User: I want to learn what makes a better minibinder for the hemerythrin-like domain-containing protein from Actinomycetes. What stands out at the site is a phenylalanine on a helix, in a largely greasy surface with two aspartates nearby. Here are the sequences.
Target: MPTDRVTAWGGELQRVHGKLRNALALARAGLDGGDPADAATDLLLFCHGFCAALSGHHRAEDGSLFPELVRARPDLAPVVAKLTQDHNMIEHLIGGLQKAVANSTDPEVAHRHLDGIEAVMETHFKYEEKQLGAVLDGMDADFDRTEIFGPIS
Starting minibinder: KKKEKKKKKIKKMKKIIKKLVKFVKPLVKKAKKILKKKKKSKGHLSDDDVELLKIFTIQIANKAVEKIGESDGVDTKLLKILLKKLIDKLFKN

Computed backbone of the complex, before any changes:
């Protein structure tokens, strides 16, 4: 039954981005509701878990979706280059968060870094959806959902 | 000789799996505790919460597998598959 064709990959991109927003909200809730004795476990599960899922999403796009887009539509190369720059910026911010929580279990430190990640992530999601939505909806492609969008798909 | 090399490889893999299980069990326990707490608090738990917490746990486990693969030279693809299946099972219990 997995042979059902997805014919609106732009819609699927929006759905995956919605799930990533939910993942961020879950991470924040987890960091806020924890027992201080559990702080290290909470940072590992919620902070590092979210960061790995977001990184996985962008790696899947960089490694699978974007090369196929540029091959099919060479005119999209500048858009893909901008999107890849956004991914690099988000990875840099993820690195900053990871360093900060290695030195502090205060959830407010994690939240401040997540605020920065969220702001860049939201601008990036909006741009990507705007630039690629119609293109993806128009593509006759038999993508593997996890391969192109990562672990939250 | 081939049998001895394969037997040594399997023994090493089993040892690594046991270490990884010890690593992920506290994460699963924490995730289940939060899901239980949210279930009691109406309107805070979604079907996505279970799936997302499982994914967080799997991603952390995968990073641990990658670090072991860098140092021990084991088959990380197989380890990731086995560990995902274990985590799925732990979340169902």
């Amino acid at each position: 039954m997995p042979t059902d064709r997805v014919t609106a990959w732009g819609g699927e991109l929006q759905r995956v981005h919605g799930k990533l927003r939910n993942a961020l909200a879950l991470a924040r809730a987890g960091l806020d509701g924890g027992d201080p004795a559990d702080a290290a476990t909470d940072l590992l599960l919620f902070c590092h878990g979210f960061c790995a899922a977001l990184s996985g999403h962008h790696r899947a796009e960089d490694g699978s979706l974007f090369p196929e887009l540029v091959r099919a539509r060479p005119d999209l190369a500048p858009v893909v280059a901008k999107l890849t720059q956004d991914h690099n910026m988000i990875e840099h911010l993820i690195g900053g968060l990871q360093k900060a929580v290695a030195n502090s279990t205060d959830p407010e430190v994690a939240h401040r870094h997540l605020d920065g990640i969220e702001a860049v992530m939201e601008t990036h999601f909006k741009y990507e959806e705007k630039q690629l939505g119609a293109v993806l909806d128009g593509m006759d492609a038999d993508f593997d959902r996890t391969e192109i969008f990562g672990p939250i798909s | 000789k081939k049998k001895e090399k394969k037997k040594k490889k399997i023994k090493k893999m089993k040892k690594i799996i046991k270490k990884l299980v010890k690593f992920v069990k506290p994460l699963v326990k924490k995730a289940k505790k939060i899901l239980k707490k949210k279930k009691k608090s109406k309107g805070h738990l979604s079907d996505d919460d279970v799936e997302l917490l499982k994914i967080f746990t799997i991603q952390i486990a995968n990073k641990a597998v990658e670090k072991i693969g860098e140092s021990d030279g084991v088959d990380t693809k197989l380890l990731k598959i086995l560990l995902k299946k274990l985590i799925d099972k732990l979340f169902k219990n």
How does the binder meet that phenylalanine?

Advisor: It is the target's F46, and in the model the binder's I34 (helix 1), L53 and F56 (both helix 2) press against it. Around it, F23 and L27 on helix 1 and I60 on helix 2 cover the target's L44, and L52 lies over N22, A23, L26 and I152. I55 meets P151 and I152, while K30 forms salt bridges with the aspartates, D38 and D42. These structures and the binding outcomes alike are computed, judged from predicted interfaces, not measured.

User: Take the variant L27I+K30N+F56V+T57S. What happens?

Advisor: L27 covers the target's L44 and L45, K30 pairs with D38 and D42, F56 fills a pocket from A23 to F50, and T57 only grazes L45. The variant is predicted to impair binding severely, so the starting design remains the current lead. The model settles on no reliable placement, so there are no new contacts to interpret, and the four mutations can't be separated.

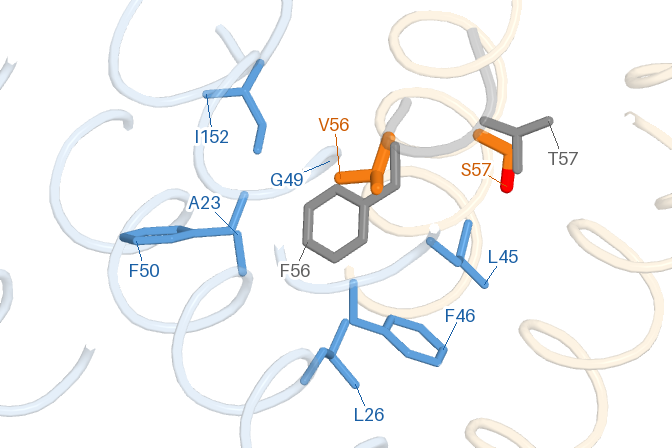
Close-up of F56V and T57S, old side chains gray and new ones orange, with the target's A23, L26, L45, F46, G49, F50 and I152 in blue. Only one of the repeated predictions is pictured each time, with dashes for its possible hydrogen bonds; the text goes by what most predictions agree on, which may be fewer bonds.

User: And D49V+I60Q, both on helix 2?

Advisor: D49 lightly touches the target's L26, while I60 rests on L44, L45 and G49. The calculation strongly disfavors the pair, and the lead stays. The binder lands in a different pose: V49 reaches F46, but Q60 has no steady partner. A polar amide probably suits the leucines poorly, though the variant doesn't isolate it.

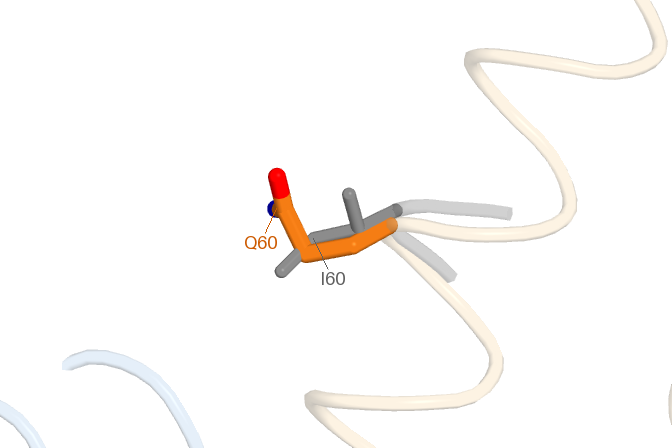
Close-up of I60Q, with the old binder laid onto the new pose and no target residue close enough to be drawn.

User: What about K38A+I55M?

Advisor: K38, on helix 1, brushes the target's L26; I55, on helix 2, sits against P151 and I152. Predicted affinity decreases, and the lead is unchanged. A38 loses its light touch, yet M55 keeps both old neighbors and adds A53. The contacts don't explain the result.

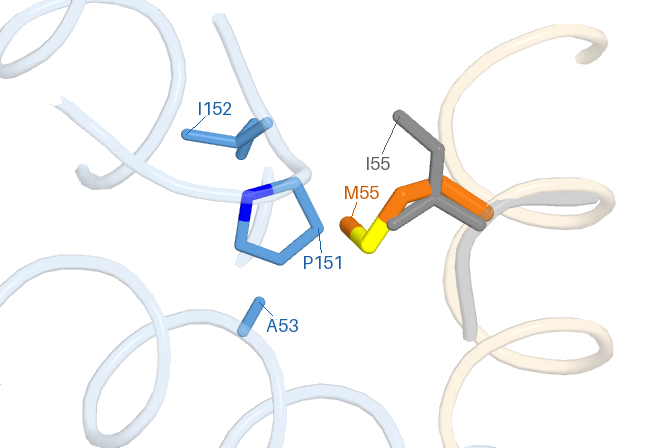
Close-up of I55M beside the target's A53, P151 and I152.

User: Consider L27Q+L53M, one mutation on each of the two helices.

Advisor: L27 covers the target's L44 and L45; L53 covers L26 and F46. This variant is predicted to impair binding, so neither mutation is kept. M53 holds its old partners and gains L45, whereas Q27 makes only glancing contact with T41, L44 and L45. Replacing a greasy side chain with a polar one at 27 is the likelier problem, but the two were tried together.

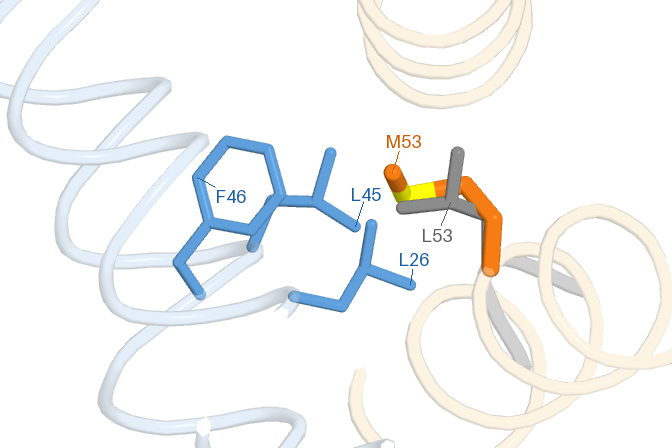
Close-up of L53M beside the target's L26, L45 and F46.

User: Now L53Y+I55Y+I60M+K63S, all on helix 2.

Advisor: L53 meets the target's L26 and F46, I55 meets P151 and I152, I60 meets L44, L45 and G49, and K63 grazes Q98. Predicted affinity decreases sharply; the lead holds. Y53 keeps its partners, and Y55 even gains A52, A53 and a hydrogen bond to the backbone of A52. M60 loses G49, S63 merely grazes H48, and on helix 1 both F23 and L27 lose L44. Perhaps the larger tyrosines disturb the fit of helix 1.

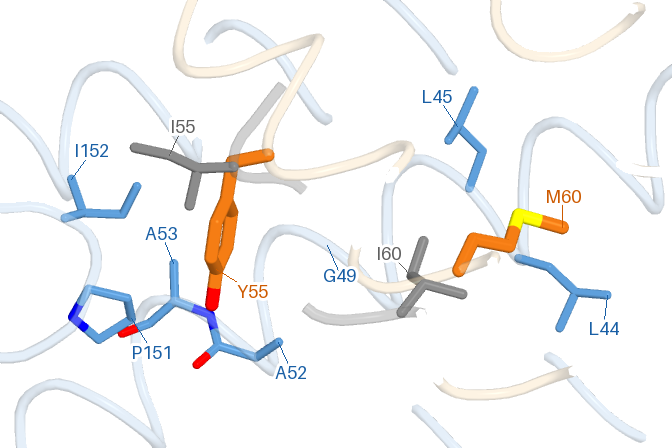
Close-up of I55Y and I60M beside the target's L44, L45, G49, A52, A53, P151 and I152.

User: How does F23Y+K30L+D49L+I60P do?

Advisor: F23 sits on the target's L44, K30 bridges D38 and D42, D49 lightly touches L26, and I60 covers L44, L45 and G49. The calculation disfavors this one by a wide margin, and the lead stays put. The pose shifts, leaving Y23 and P60 without steady contacts. L49 reaches F46, but L30 touches only L45: an uncharged leucine can't pair with the aspartates, which may be part of the loss. K37 does pick up a salt bridge with D38.

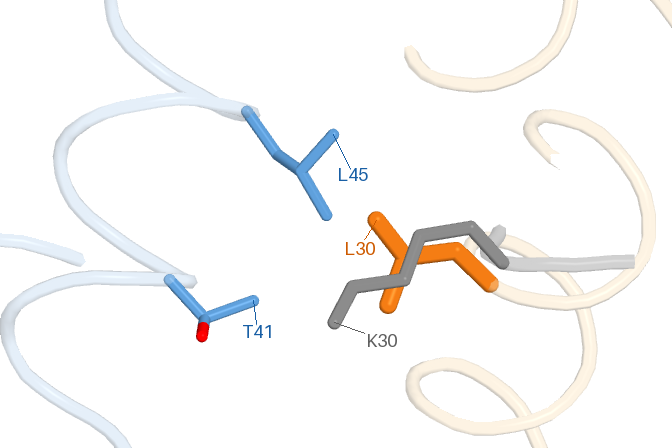
Close-up of K30L, with the old binder laid onto the new pose, beside the target's T41 and L45.

User: Try I34E+Q59I.

Advisor: I34, on helix 1, leans on the target's F46, and Q59, on helix 2, lies against A52 and P151. This variant is predicted to improve binding, so both mutations carry forward into a new current lead. E34 still touches F46 and now reaches A29 and G30; I59 keeps its partners and adds A53. A greasy side chain plausibly suits the alanines and proline better than an amide does, though neither mutation is isolated. Nearby, K37 gains a hydrogen bond to the backbone of A29.

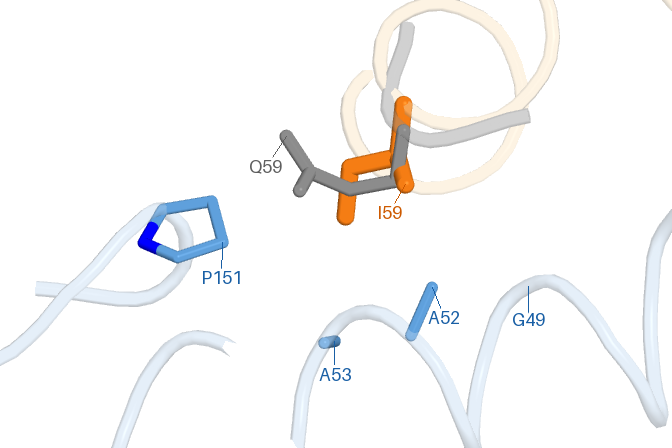
Close-up of Q59I beside the target's G49, A52, A53 and P151.

User: On that lead, what does D48A+L53T do?

Advisor: D48, on helix 2, now only grazes the target's K19 and N22, while L53 covers L26 and F46. Predicted affinity drops steeply, and the lead is retained. A48 touches nothing steadily, and T53 just grazes L26, losing F46. Threonine is smaller and more polar than leucine, a likely handicap on this greasy patch.

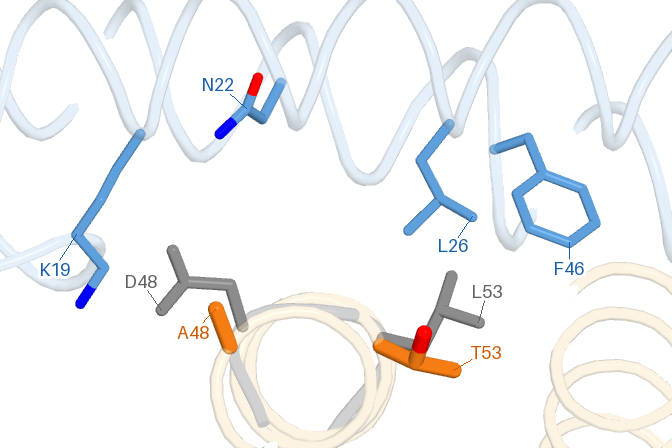
Close-up of L53T and D48A beside the target's K19, N22, L26 and F46.

User: And F23L+K30N+L52R+I59T?

Advisor: F23 rests on the target's L44, and K30 pairs with D38 and D42. L52 covers N22, A23, L26 and I152, while I59 covers A52, A53 and P151. The calculation disfavors the variant heavily, leaving the lead in place. The pose is different, and none of the four new residues keeps a steady contact. A charged arginine in place of L52 is a plausible contributor, since that spot is mostly greasy, but the blame can't be divided.

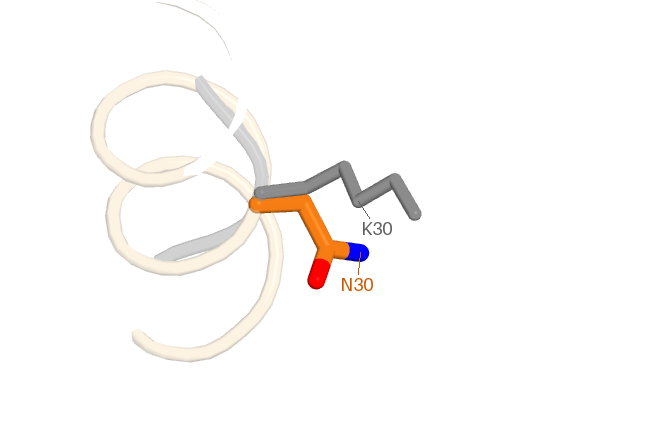
Close-up of K30N, with the old binder laid onto the new pose and no target residue close enough to be drawn.

User: What if E34 becomes valine, as E34V+I87T?

Advisor: E34 touches the target's A29, G30 and F46; I87, on helix 3, touches nothing steadily. Predicted affinity is essentially unchanged, so the lead stays as it is. V34 keeps F46 but gives up A29 and G30, K37 loses its hydrogen bond to A29, and T87 remains clear of the target. Contact with F46 may be enough at position 34, with or without a charge.

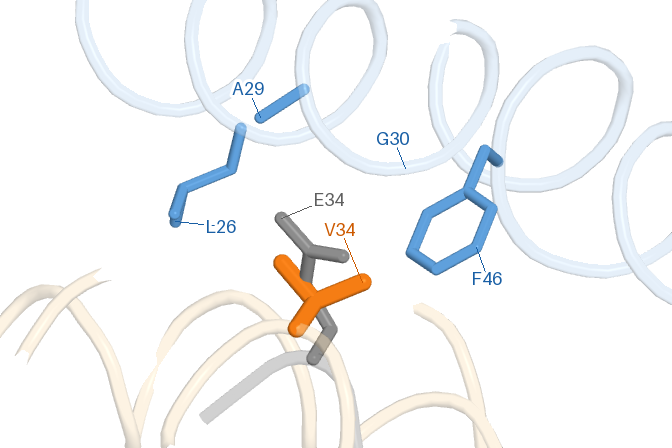
Close-up of E34V beside the target's L26, A29, G30 and F46.

User: Next, P26E+L27F+A31P+I60L.

Advisor: On helix 1, P26 grazes the target's T41, L27 covers L44, and A31 grazes L45. On helix 2, I60 meets L44, H48 and G49. This variant is predicted to impair binding badly; the lead is kept. F27, P31 and L60 all touch L45 more firmly, but E26 touches nothing, F23 loses L44, and E34 ends up close to D42. Repulsion between those two negative charges may contribute.

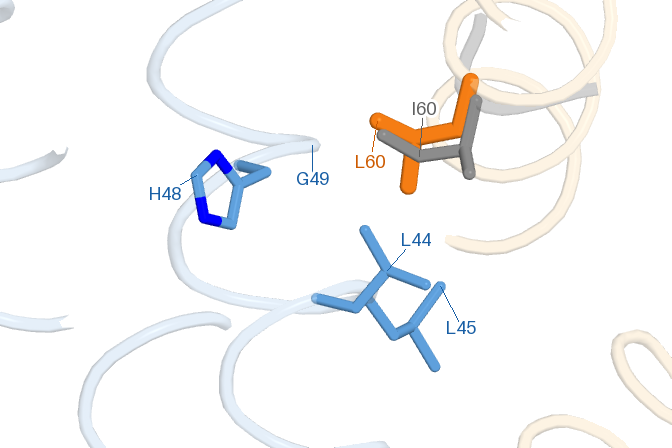
Close-up of I60L beside the target's L44, L45, H48 and G49.

User: Then K37L+D49N+L53F+T57I?

Advisor: K37 hydrogen-bonds to the backbone of the target's A29, D49 grazes L26, L53 covers L26 and F46, and T57 grazes L45. Predicted affinity falls by a large amount, so nothing is carried forward. L37 has no steady contact and N49 still only grazes L26, yet F53 and I57 both gain L45. Losing K37's hydrogen bond is a weak explanation, because E34V+I87T loses it too at no predicted cost. The contacts leave this result unexplained.

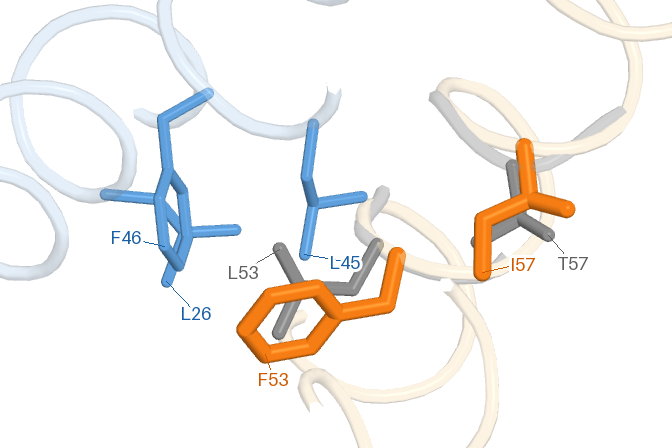
Close-up of L53F and T57I beside the target's L26, L45 and F46.

User: How about L27I+K63R?

Advisor: L27 covers the target's L44, and K63, on helix 2, grazes A52. The calculation disfavors the variant, and the lead remains. I27 keeps L44 and adds L45, while R63 loses its light touch. E34 and K37 also lose A29, but that happens without penalty in E34V+I87T, so the contacts give no clear reason.

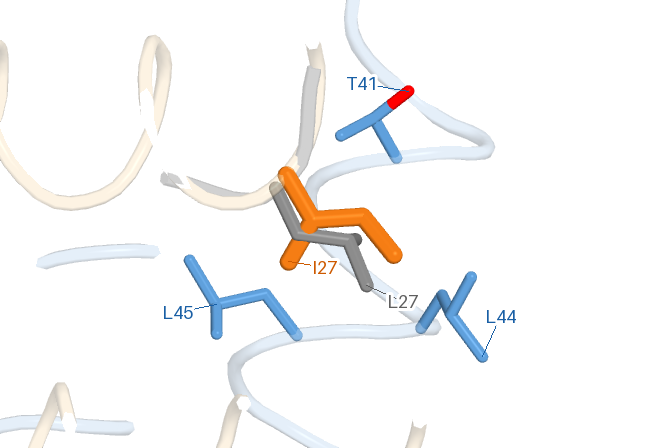
Close-up of L27I beside the target's T41, L44 and L45.

User: And E34Q+K38Y, both on helix 1?

Advisor: E34 touches the target's A29, G30 and F46; K38 lies on L26. The prediction barely moves, and the lead is not replaced. Q34 keeps G30 and F46 and hydrogen-bonds to the backbone of A29, while Y38 keeps L26 and adds A29. An uncharged amide seems to serve as well as the acid here.

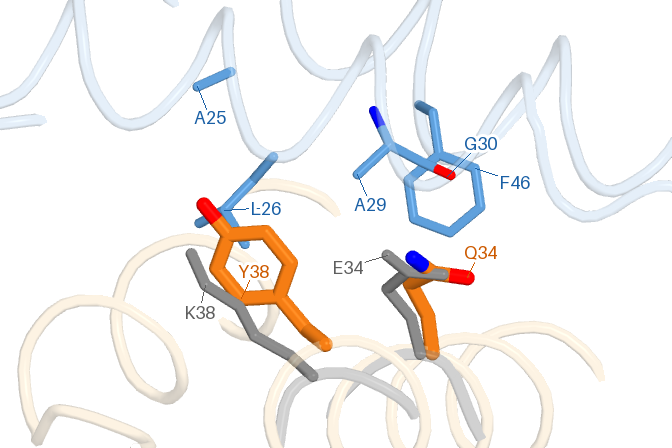
Close-up of E34Q and K38Y beside the target's A25, L26, A29, G30 and F46.

User: Consider I10N+P26K+L52I+F56M.

Advisor: I10, on helix 1, is clear of the target, and P26 grazes T41. L52 covers N22, A23, L26 and I152, and F56 spans A23, A27, L45, F46, G49 and F50. Predicted affinity increases, and all four mutations join the new current lead. N10 still touches nothing, K26 settles against T41, and I52 adds K19. M56 gives up A23 and A27 but keeps the rest. Both helix 2 replacements stay greasy, which probably suits this surface, though no single mutation earns the credit.

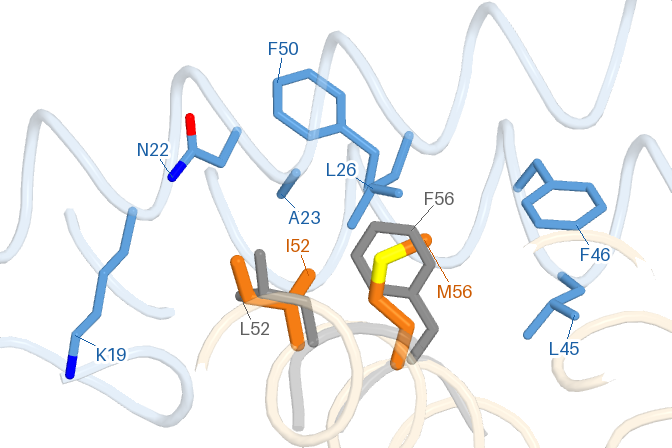
Close-up of F56M and L52I beside the target's K19, N22, A23, L26, L45, F46 and F50.

User: What does F23W+I55A+M56E+K63R do to it?

Advisor: F23 sits on the target's L44, I55 on P151 and I152, and M56 on L45, F46, G49 and F50; K63 grazes A52. The variant is predicted to impair binding greatly, so the lead stands. W23 keeps L44 and R63 still grazes A52, but A55 is too small to do more than graze its old partners, and E56 retains only G49. A negative charge among greasy residues is a likely contributor.

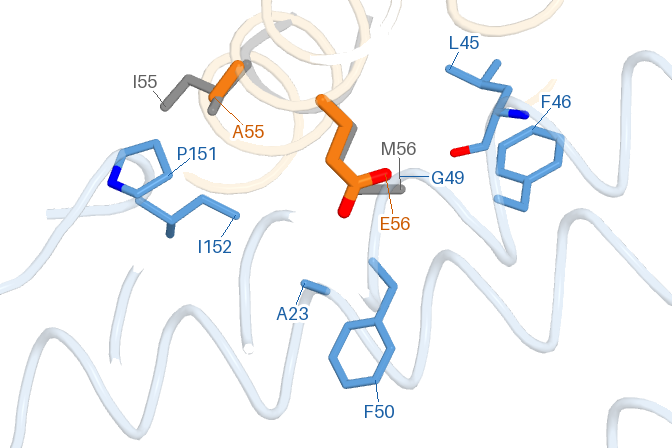
Close-up of M56E and I55A beside the target's A23, L45, F46, G49, F50, P151 and I152.

User: Which design comes out best overall?

Advisor: The one carrying I34E+Q59I and I10N+P26K+L52I+F56M, which is predicted to bind better than the starting design.
Best design: KKKEKKKKKNKKMKKIIKKLVKFVKKLVKKAKKELKKKKKSKGHLSDDDVEILKIMTIIIANKAVEKIGESDGVDTKLLKILLKKLIDKLFKN

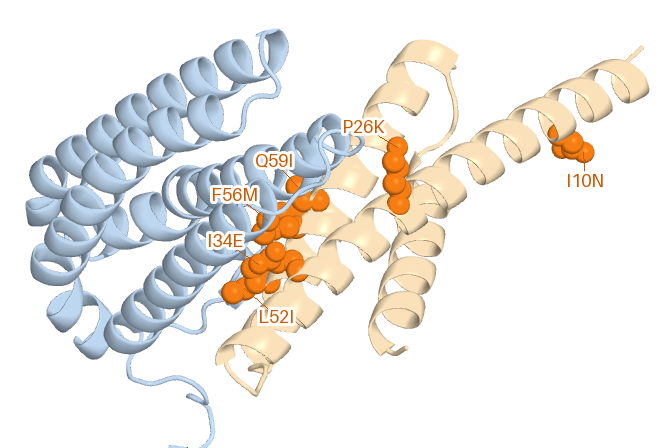
The whole final complex, target pale blue and binder pale orange, with the side chains that differ from the start shown as orange spheres.

User: So what does this target want from a binder?

Advisor: The predictions favor a greasy helix 2 face. Positions 52, 53, 55, 56, 59 and 60 carry it, covering the target from N22 and L26 across F46 to P151. Isoleucine at 52 and 59 and methionine at 56 belong to improved variants. Leucine at 53 and isoleucine at 55 and 60 outlast every replacement tried, though always in combinations, and some of those replacements keep their contacts.

On helix 1, the predictions favor keeping F23 and L27 near L44, and a positive K30 facing D38 and D42; each replacement there falls in a losing group. Position 26 accepts lysine in an improved variant. Position 34 is tolerant: glutamate, glutamine and valine come out about equal.

What to avoid, with the same caution about grouped mutations, is a polar or charged side chain at 27, 52, 56 or 60, a shrunken one at 53 or 55, and the loss of K30's charge. Proline within the helices, at 31 or 60, also appears only in strongly disfavored variants. And extra contacts alone don't guarantee a better prediction: I55M+K38A gains one and still loses.